Interviewer: The target is GMP synthase [glutamine-hydrolyzing] subunit A from Methanobrevibacter smithii.

Target sequence: MTILVINNKGQYNHRIQRSLQYLKIPTELVPNTLSIEEIEAKNPIGLILGGGPSIEGAGNSEEYIKHFDIPILGICLGHQLIAKAYGGQIDTSNTESYAKVEINIVNDENLFSGLAPKMEVWSSHKDEVKSIPDDFEILANSNLCDVESFKHTEKDVYGIQFHPEVHHTPKGSTIFENFYEICKKRCNND

Starting minibinder: QPPKGMTAEELEILFFRADNRLDQEEMKELLRQMGYTDRQVEIIFRYINGDYDDKEEFMKELYN

Predicted structure:
């Protein structure tokens, strides 16, 4: 019952793994160069796409997004990769963000369960999702970023622009717990 | 030798800014160019990865 963390070469991919380990969630951090078959051989119940410096360095992440039907959570770069894979627009933020930000949670049914109406998060990005794809809905926004989080309307595919894995996001562990519950529910219902 | 070393807080800020610009190997090279040894780079990465409970323990190990 393992969640795989895809290492997109950012500075906090090990911190994502550490956050899951602290919660006693079975997890493995893997290179973004693994083939689809190599990922399948690990029998994951969910994927987390980690942060990184560029879309060009994201390895096979777009292939994973398009191929796998298990729950997927994209963090920072991973959030942007999901939006891009489904036809959304990514562009430079009007203001780079490296600060604590209060986000407004507009849908708390799944990923943000127990966290509405507002959450303090750590935001660290220079690019943002400017428009979401047609098959997605907004889960959270802020004064600085209209798309702080989204969900695919039919698939368990989620994105967050902020960093739940760092201590500057005090309730970040709840995001990981909620994602694990989504993964377990899918596994049990299949 | 290298200039005066960074505090834990300064290193955290450096890493937050680097997360959107450098991969981990480029980050290691930046730290070496700033004058940190390979041992110190390893200690810094362990801190960022969450392997220290105490910021003071990290700082003592880094600069001693």
């Amino acid at each position: 019952m393992t969640i795989l963390v895809i290492n997109n070469k950012g500075q906090y991919n090990h911190r994502i793994q550490r956050s899951l380990q602290y919660l006693k969630i079975p997890t493995e951090l893997v290179p973004n160069t693994l083939s689809i078959e190599e990922i399948e051989a690990k029998n994951p119940i969910g994927l987390i796409l980690g942060g990184g410096p560029s879309i060009e360095g994201a390895g096979n992440s777009e292939e994973y997004i398009k191929h796998f039907d298990i729950p997927i959570l994209g963090i920072c770069l991973g959030h942007q990769l999901i939006a891009k894979a489904y036809g959304g627009q990514i562009d430079t933020s009007n203001t780079e963000s490296y600060a604590k930000v209060e986000i407004n949670i507009v849908n708390d049914e799944n990923l943000f369960s127990g966290l509405a109406p507002k959450m303090e998060v750590w935001s660290s990005h220079k690019d943002e999702v400017k428009s979401i794809p047609d098959d997605f809905e907004i889960l959270a926004n802020s004064n600085l970023c209209d798309v702080e989080s989204f969900k695919h309307t039919e698939k368990d595919v989620y994105g967050i622009q902020f960093h739940p894995e760092v201590h500057h996001t005090p309730k970040g562990s709840t995001i990981f717990e909620n994602f694990y519950e989504i993964c377990k529910k899918r596994c049990n219902n299949d | 030798q290298p200039p005066k070393g960074m505090t834990a807080e300064e290193l955290e800020i450096l890493f937050f800014r680097a997360d959107n610009r450098l991969d981990q190997e480029e980050m290691k090279e930046l730290l070496r160019q700033m004058g940190y040894t390979d041992r110190q780079v390893e200690i810094i990465f362990r801190y960022i990865n969450g392997d220290y409970d105490d910021k003071e323990e990290f700082m003592k190990e880094l600069y001693n």

Designer: Every structure and binding effect here is computed, not measured.

Interviewer: Binder Ala18 grazes target Gln11, and binder Asn49 rests against target His14. What's the predicted effect of A18Q with N49Y on binding?

Designer: Negative. Both larger side chains keep the same partners, so the contacts don't explain the loss. The starting design remains the running best.

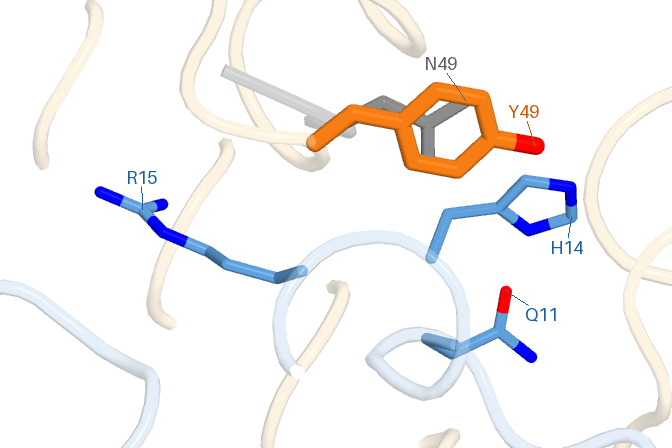
N49Y, with the old side chain gray, the new one orange, and target Gln11, His14 and Arg15 blue. In every panel, a dashed line is a polar contact in that particular model; the discussion ignores those that don't recur across predictions.

Interviewer: Binder Ile13 has no lasting contact, Asn20 hydrogen-bonds to target Ser124's backbone, and Asp51 forms a salt bridge with target Arg18. What happens to binding with I13M, N20L and D51E?

Designer: It likely goes up, and all three carry forward. Met13 reaches target Tyr98 and Trp122, Leu20 lies against target Glu96, His125 and Lys126, and Glu51 leans on target Arg18. Flexible methionine fitting against aromatic rings may help, though no change is isolated.

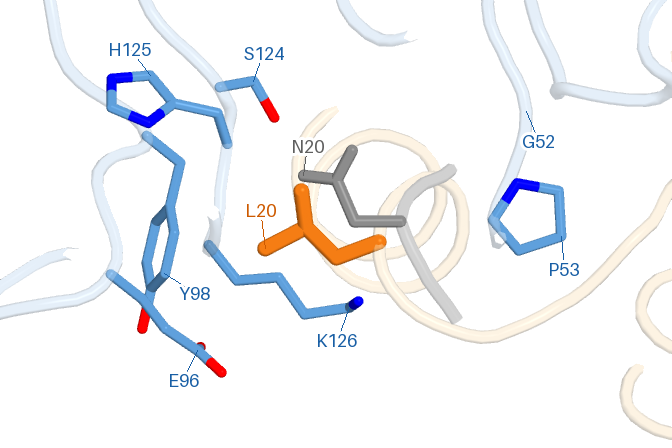
N20L near target Glu96, Ser124, His125 and Lys126.

Interviewer: Binder Pro2 has no stable partner, while Arg21 pairs with target Glu96. Your verdict on P2N with R21H: tighter, looser or the same?

Designer: About the same, as predicted, so neither stays. His21 hydrogen-bonds to target Glu96, perhaps compensating for the lost salt bridge.

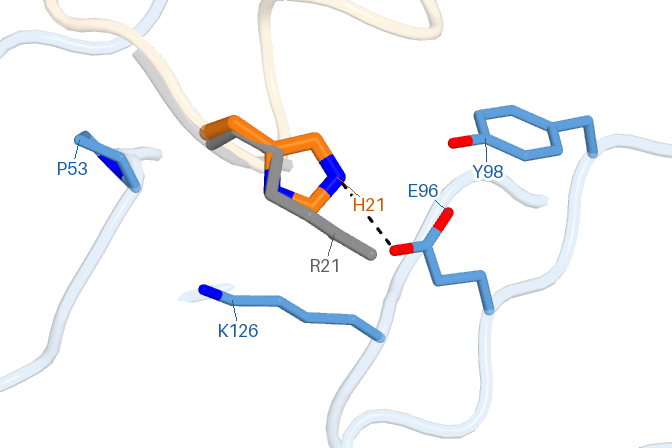
R21H near target Glu96 and Lys126.

Interviewer: In the binder's first helix, Phe15 touches target Gln11, Phe16 nestles among target Tyr12, Trp122, Val166 and His168, and Leu20 meets target His125. If F15Y, F16M and L20V were the only differences from the running best, would binding remain the same?

Designer: Yes, roughly, in the prediction, so none is kept. Most contacts survive, though Met16 trades target His168 for Ser124. These sites seem to accept other largely hydrophobic side chains.

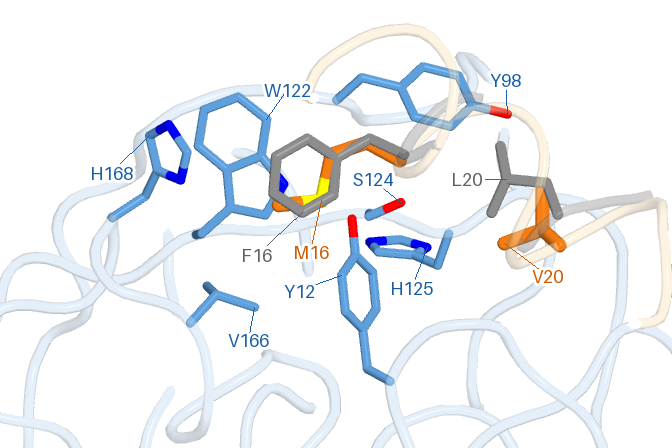
F16M and L20V near target Tyr12, Tyr98, Trp122 and His125.

Interviewer: Binder Phe15, Asp19 and Gln24 all touch target Gln11, the latter two also hydrogen-bonding to its loop's backbone. What's the predicted effect of F15W, D19L and Q24T?

Designer: Strongly negative, so they are dropped. No reliable bound arrangement emerges, leaving no contacts to interpret. Leucine cannot make Asp19's side-chain hydrogen bond, which is one possible cause.

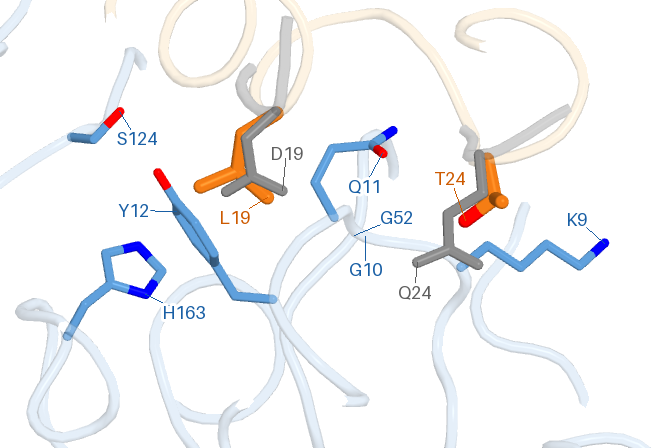
D19L and Q24T near target Lys9, Gly10, Gln11 and Tyr12.

Interviewer: Binder Asp19 and Asp23 hydrogen-bond to target Gln11, and Gly50 to target Arg18. What happens to binding with D19Q, D23T and G50S?

Designer: It likely falls sharply, and none stays. Those bonds persist, but Gln19 now presses against target His163, while Met13 loses target Trp122 and Phe16 loses its bond to target Ser124. The longer glutamine may displace the first helix, though the other changes could contribute.

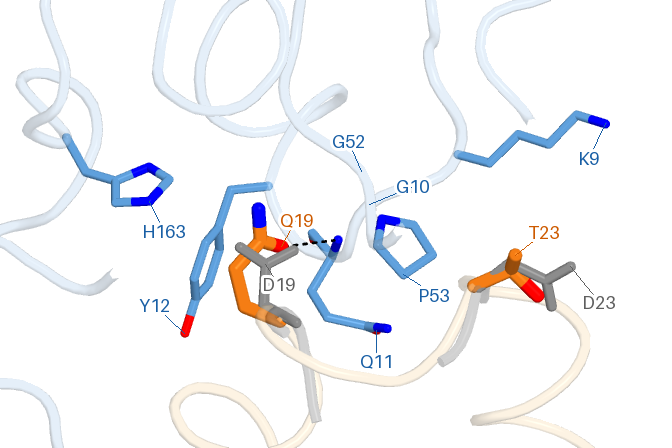
D19Q and D23T near target Lys9, Gln11, Pro53 and His163.

Interviewer: Binder Leu22, in a loop, bonds through its backbone to target Gln11, and Lys55 has no regular partner. Your verdict on L22Y with K55R?

Designer: Much the same predicted binding, so neither is kept. Arg55 only brushes target His167, and Tyr22 retains the backbone bond, which probably depends little on the side chain.

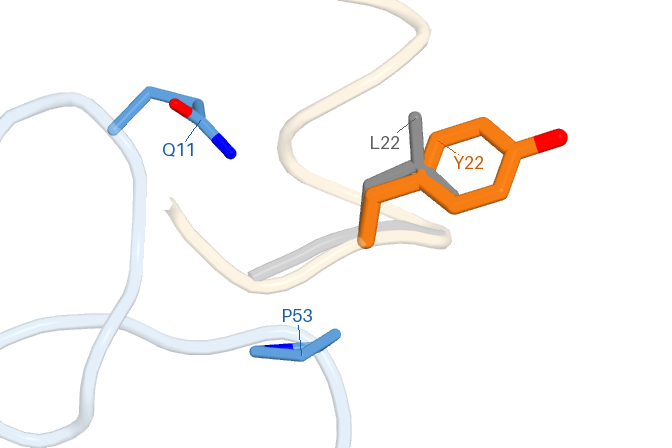
L22Y near target Gln11 and Pro53.

Interviewer: Binder Arg21 pairs with target Glu96, and Glu51 touches target Arg18. With only R21Y and E51D, would binding remain the same?

Designer: Yes, approximately, by the prediction, and the running best stands. Tyr21 hydrogen-bonds to target Glu96, and Asp51 just skims target Arg18. A charge at binder position 21 appears dispensable.

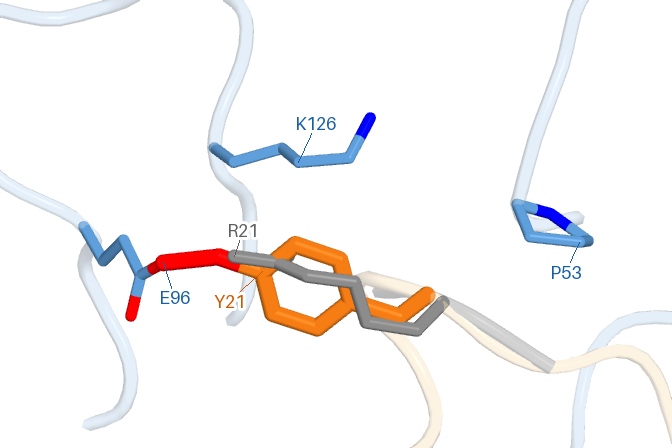
R21Y near target Glu96 and Lys126.

Interviewer: Binder Phe45, in the third helix, grazes target Gln11, while Glu42 and Lys55 lack lasting contacts. What's the predicted effect of E42D, F45Y and K55R?

Designer: Positive, and all three carry forward. Tyr45 hydrogen-bonds to target Gln11, Asp42 finds no partner, and Arg55 brushes target His167. Tyrosine's added hydroxyl suits a glutamine amide, a plausible explanation that this variant doesn't isolate.

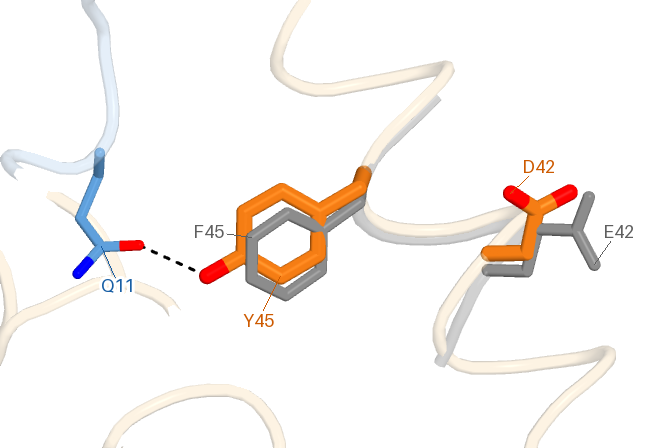
F45Y and E42D, shown with target Gln11.

Interviewer: Binder Arg21 pairs with target Glu96 but now sits near the positive target Lys126. Binder Asp23 touches target Lys9 and Gln11. What happens to binding with R21H and D23T?

Designer: It likely goes up, and both are kept. His21 hydrogen-bonds to and rests against target Glu96, while Thr23 preserves the loop's contacts. Relief of charge repulsion may help. However, both changes appear in earlier variants that bring no gain, so context seems to matter.

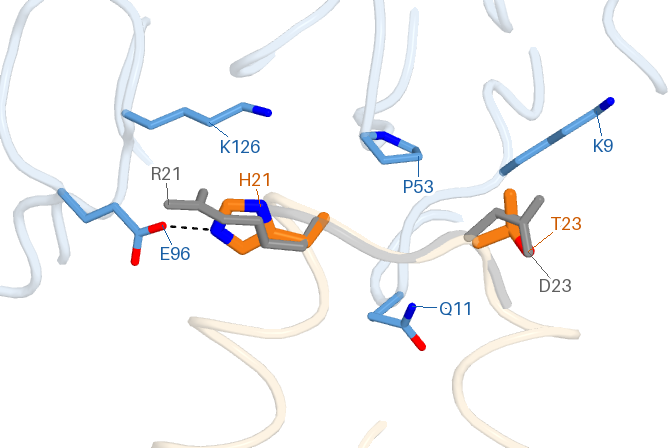
R21H and D23T near target Lys9, Gln11, Glu96 and Lys126.

Interviewer: Binder Leu22 bonds to target Gln11, Asn49 touches target His14, and Met59 has no stable contact. Your verdict on L22Y, N49D and M59L?

Designer: About the same, as modelled, so none stays. Tyr22 and Asp49 keep those partners and Leu59 gains none, suggesting that they add little.

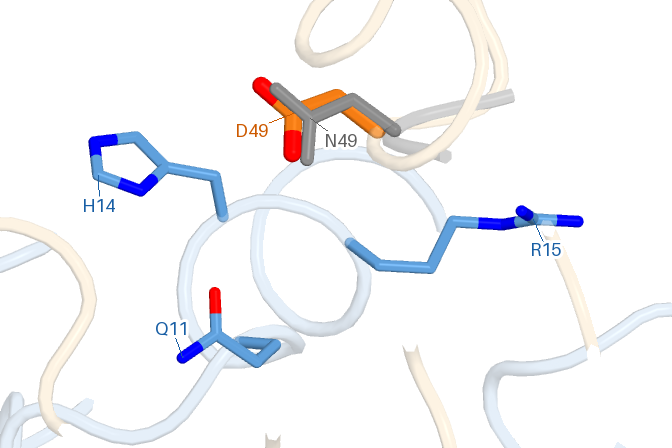
N49D near target Gln11, His14 and Arg15.

Interviewer: Binder Leu20 contacts target Glu96, Tyr98, His125 and Lys126. Binder Asn49 meets target His14, and Thr37 lacks a partner. With only L20P, T37S and N49D, would binding remain the same?

Designer: No, it is predicted to decrease greatly, and all are dropped. Pro20 loses target Glu96 and a backbone bond to target Lys126. With N49D tolerated earlier and Ser37 making no lasting contact, I suspect proline distorts the first helix.

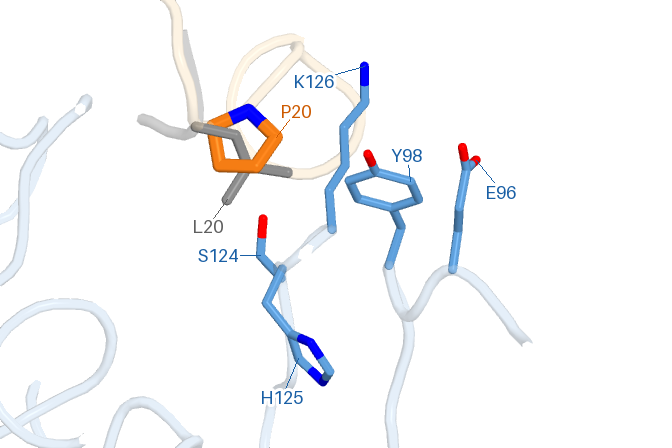
L20P near target Glu96, Tyr98, His125 and Lys126.

Interviewer: Binder Ile48 lies against target Tyr12 and bonds through its backbone to target Arg15, as Leu22 does to target Gln11. What's the predicted effect of L22W with I48K?

Designer: Negative, so neither stays. Those contacts remain, and Lys48 adds a bond to target Gln11's backbone, but binder Leu20 and His21 stop packing against target Glu96. Partly burying lysine's charge, or fitting bulky tryptophan, may outweigh the new bond.

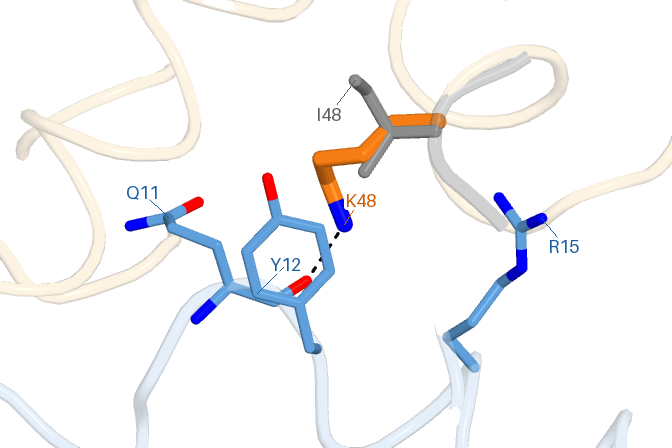
I48K near target Gln11, Tyr12 and Arg15.

Interviewer: Binder Leu20 occupies the patch around target His125, and Ile44 has no regular contact. What happens to binding with L20N and I44L?

Designer: It likely stays put, and neither is kept. Asn20 hydrogen-bonds to target Tyr98 and still touches target His125 and Lys126, while Leu44 gains nothing. Leucine thus seems unnecessary at position 20, which points toward Met13 for that earlier gain.

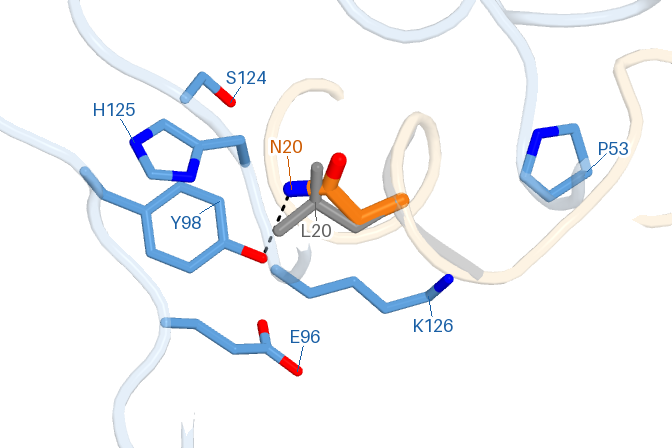
L20N near target Tyr98, His125 and Lys126.

Interviewer: Binder Glu12 hydrogen-bonds to target His168, Phe15 covers target Gln11, and Asn49 touches target His14. Your verdict on E12S, F15N and N49W?

Designer: Far looser, by prediction, so they are discarded. The binder can't be placed reliably, leaving the cause uncertain. Lost contacts at positions 12 and 15, or bulk at 49, could each contribute.

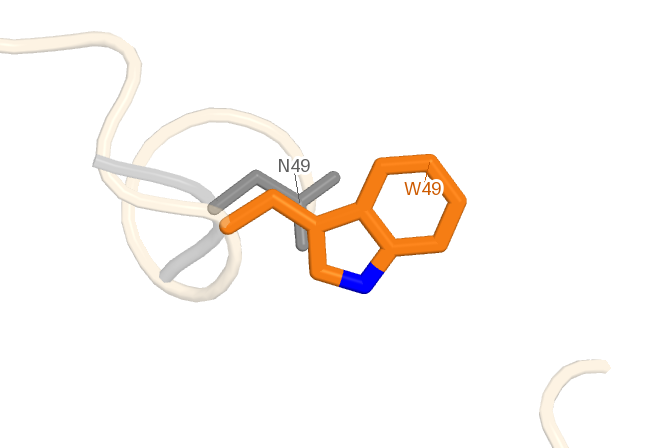
N49W, with the old binder laid onto the new pose and no target residue close enough to draw.

Interviewer: Which design is best overall?

Designer: The one carrying I13M, N20L, R21H, D23T, E42D, F45Y, D51E and K55R. It is predicted to bind far better than the start, with a confidently modelled interface.

Final sequence: QPPKGMTAEELEMLFFRADLHLTQEEMKELLRQMGYTDRQVDIIYRYINGEYDDREEFMKELYN

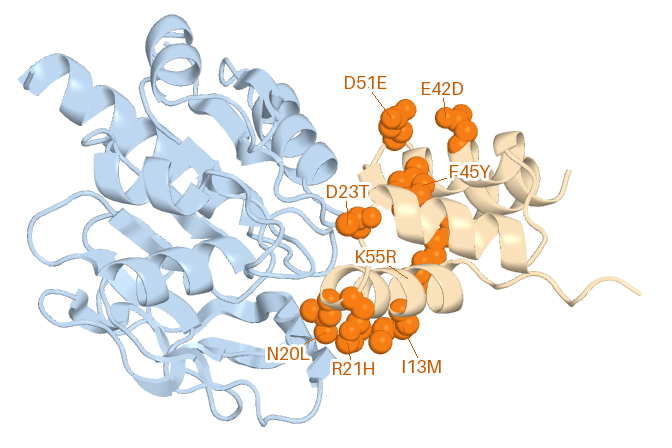
The final complex, with the target pale blue, the binder pale orange, and side chains that differ from the start as orange spheres.

Interviewer: What does this target want from a binder?

Designer: The predictions favor surrounding target Gln11 and Tyr12. The binder supplies an aromatic ring at 15, short polar Asp19, a hydroxyl from Tyr45, hydrophobic Ile48, and backbone bonds from positions 22 and 23. They also favor hydrophobic side chains at binder positions 13 and 16 against target Trp122, and perhaps an uncharged hydrogen-bonding residue at 21 facing target Glu96.

Binder position 20 accepts leucine, valine or asparagine, but apparently not proline. The predictions also discourage replacing Asp19, putting lysine at 48, or placing large aromatics at 49, although each warning comes from combined changes.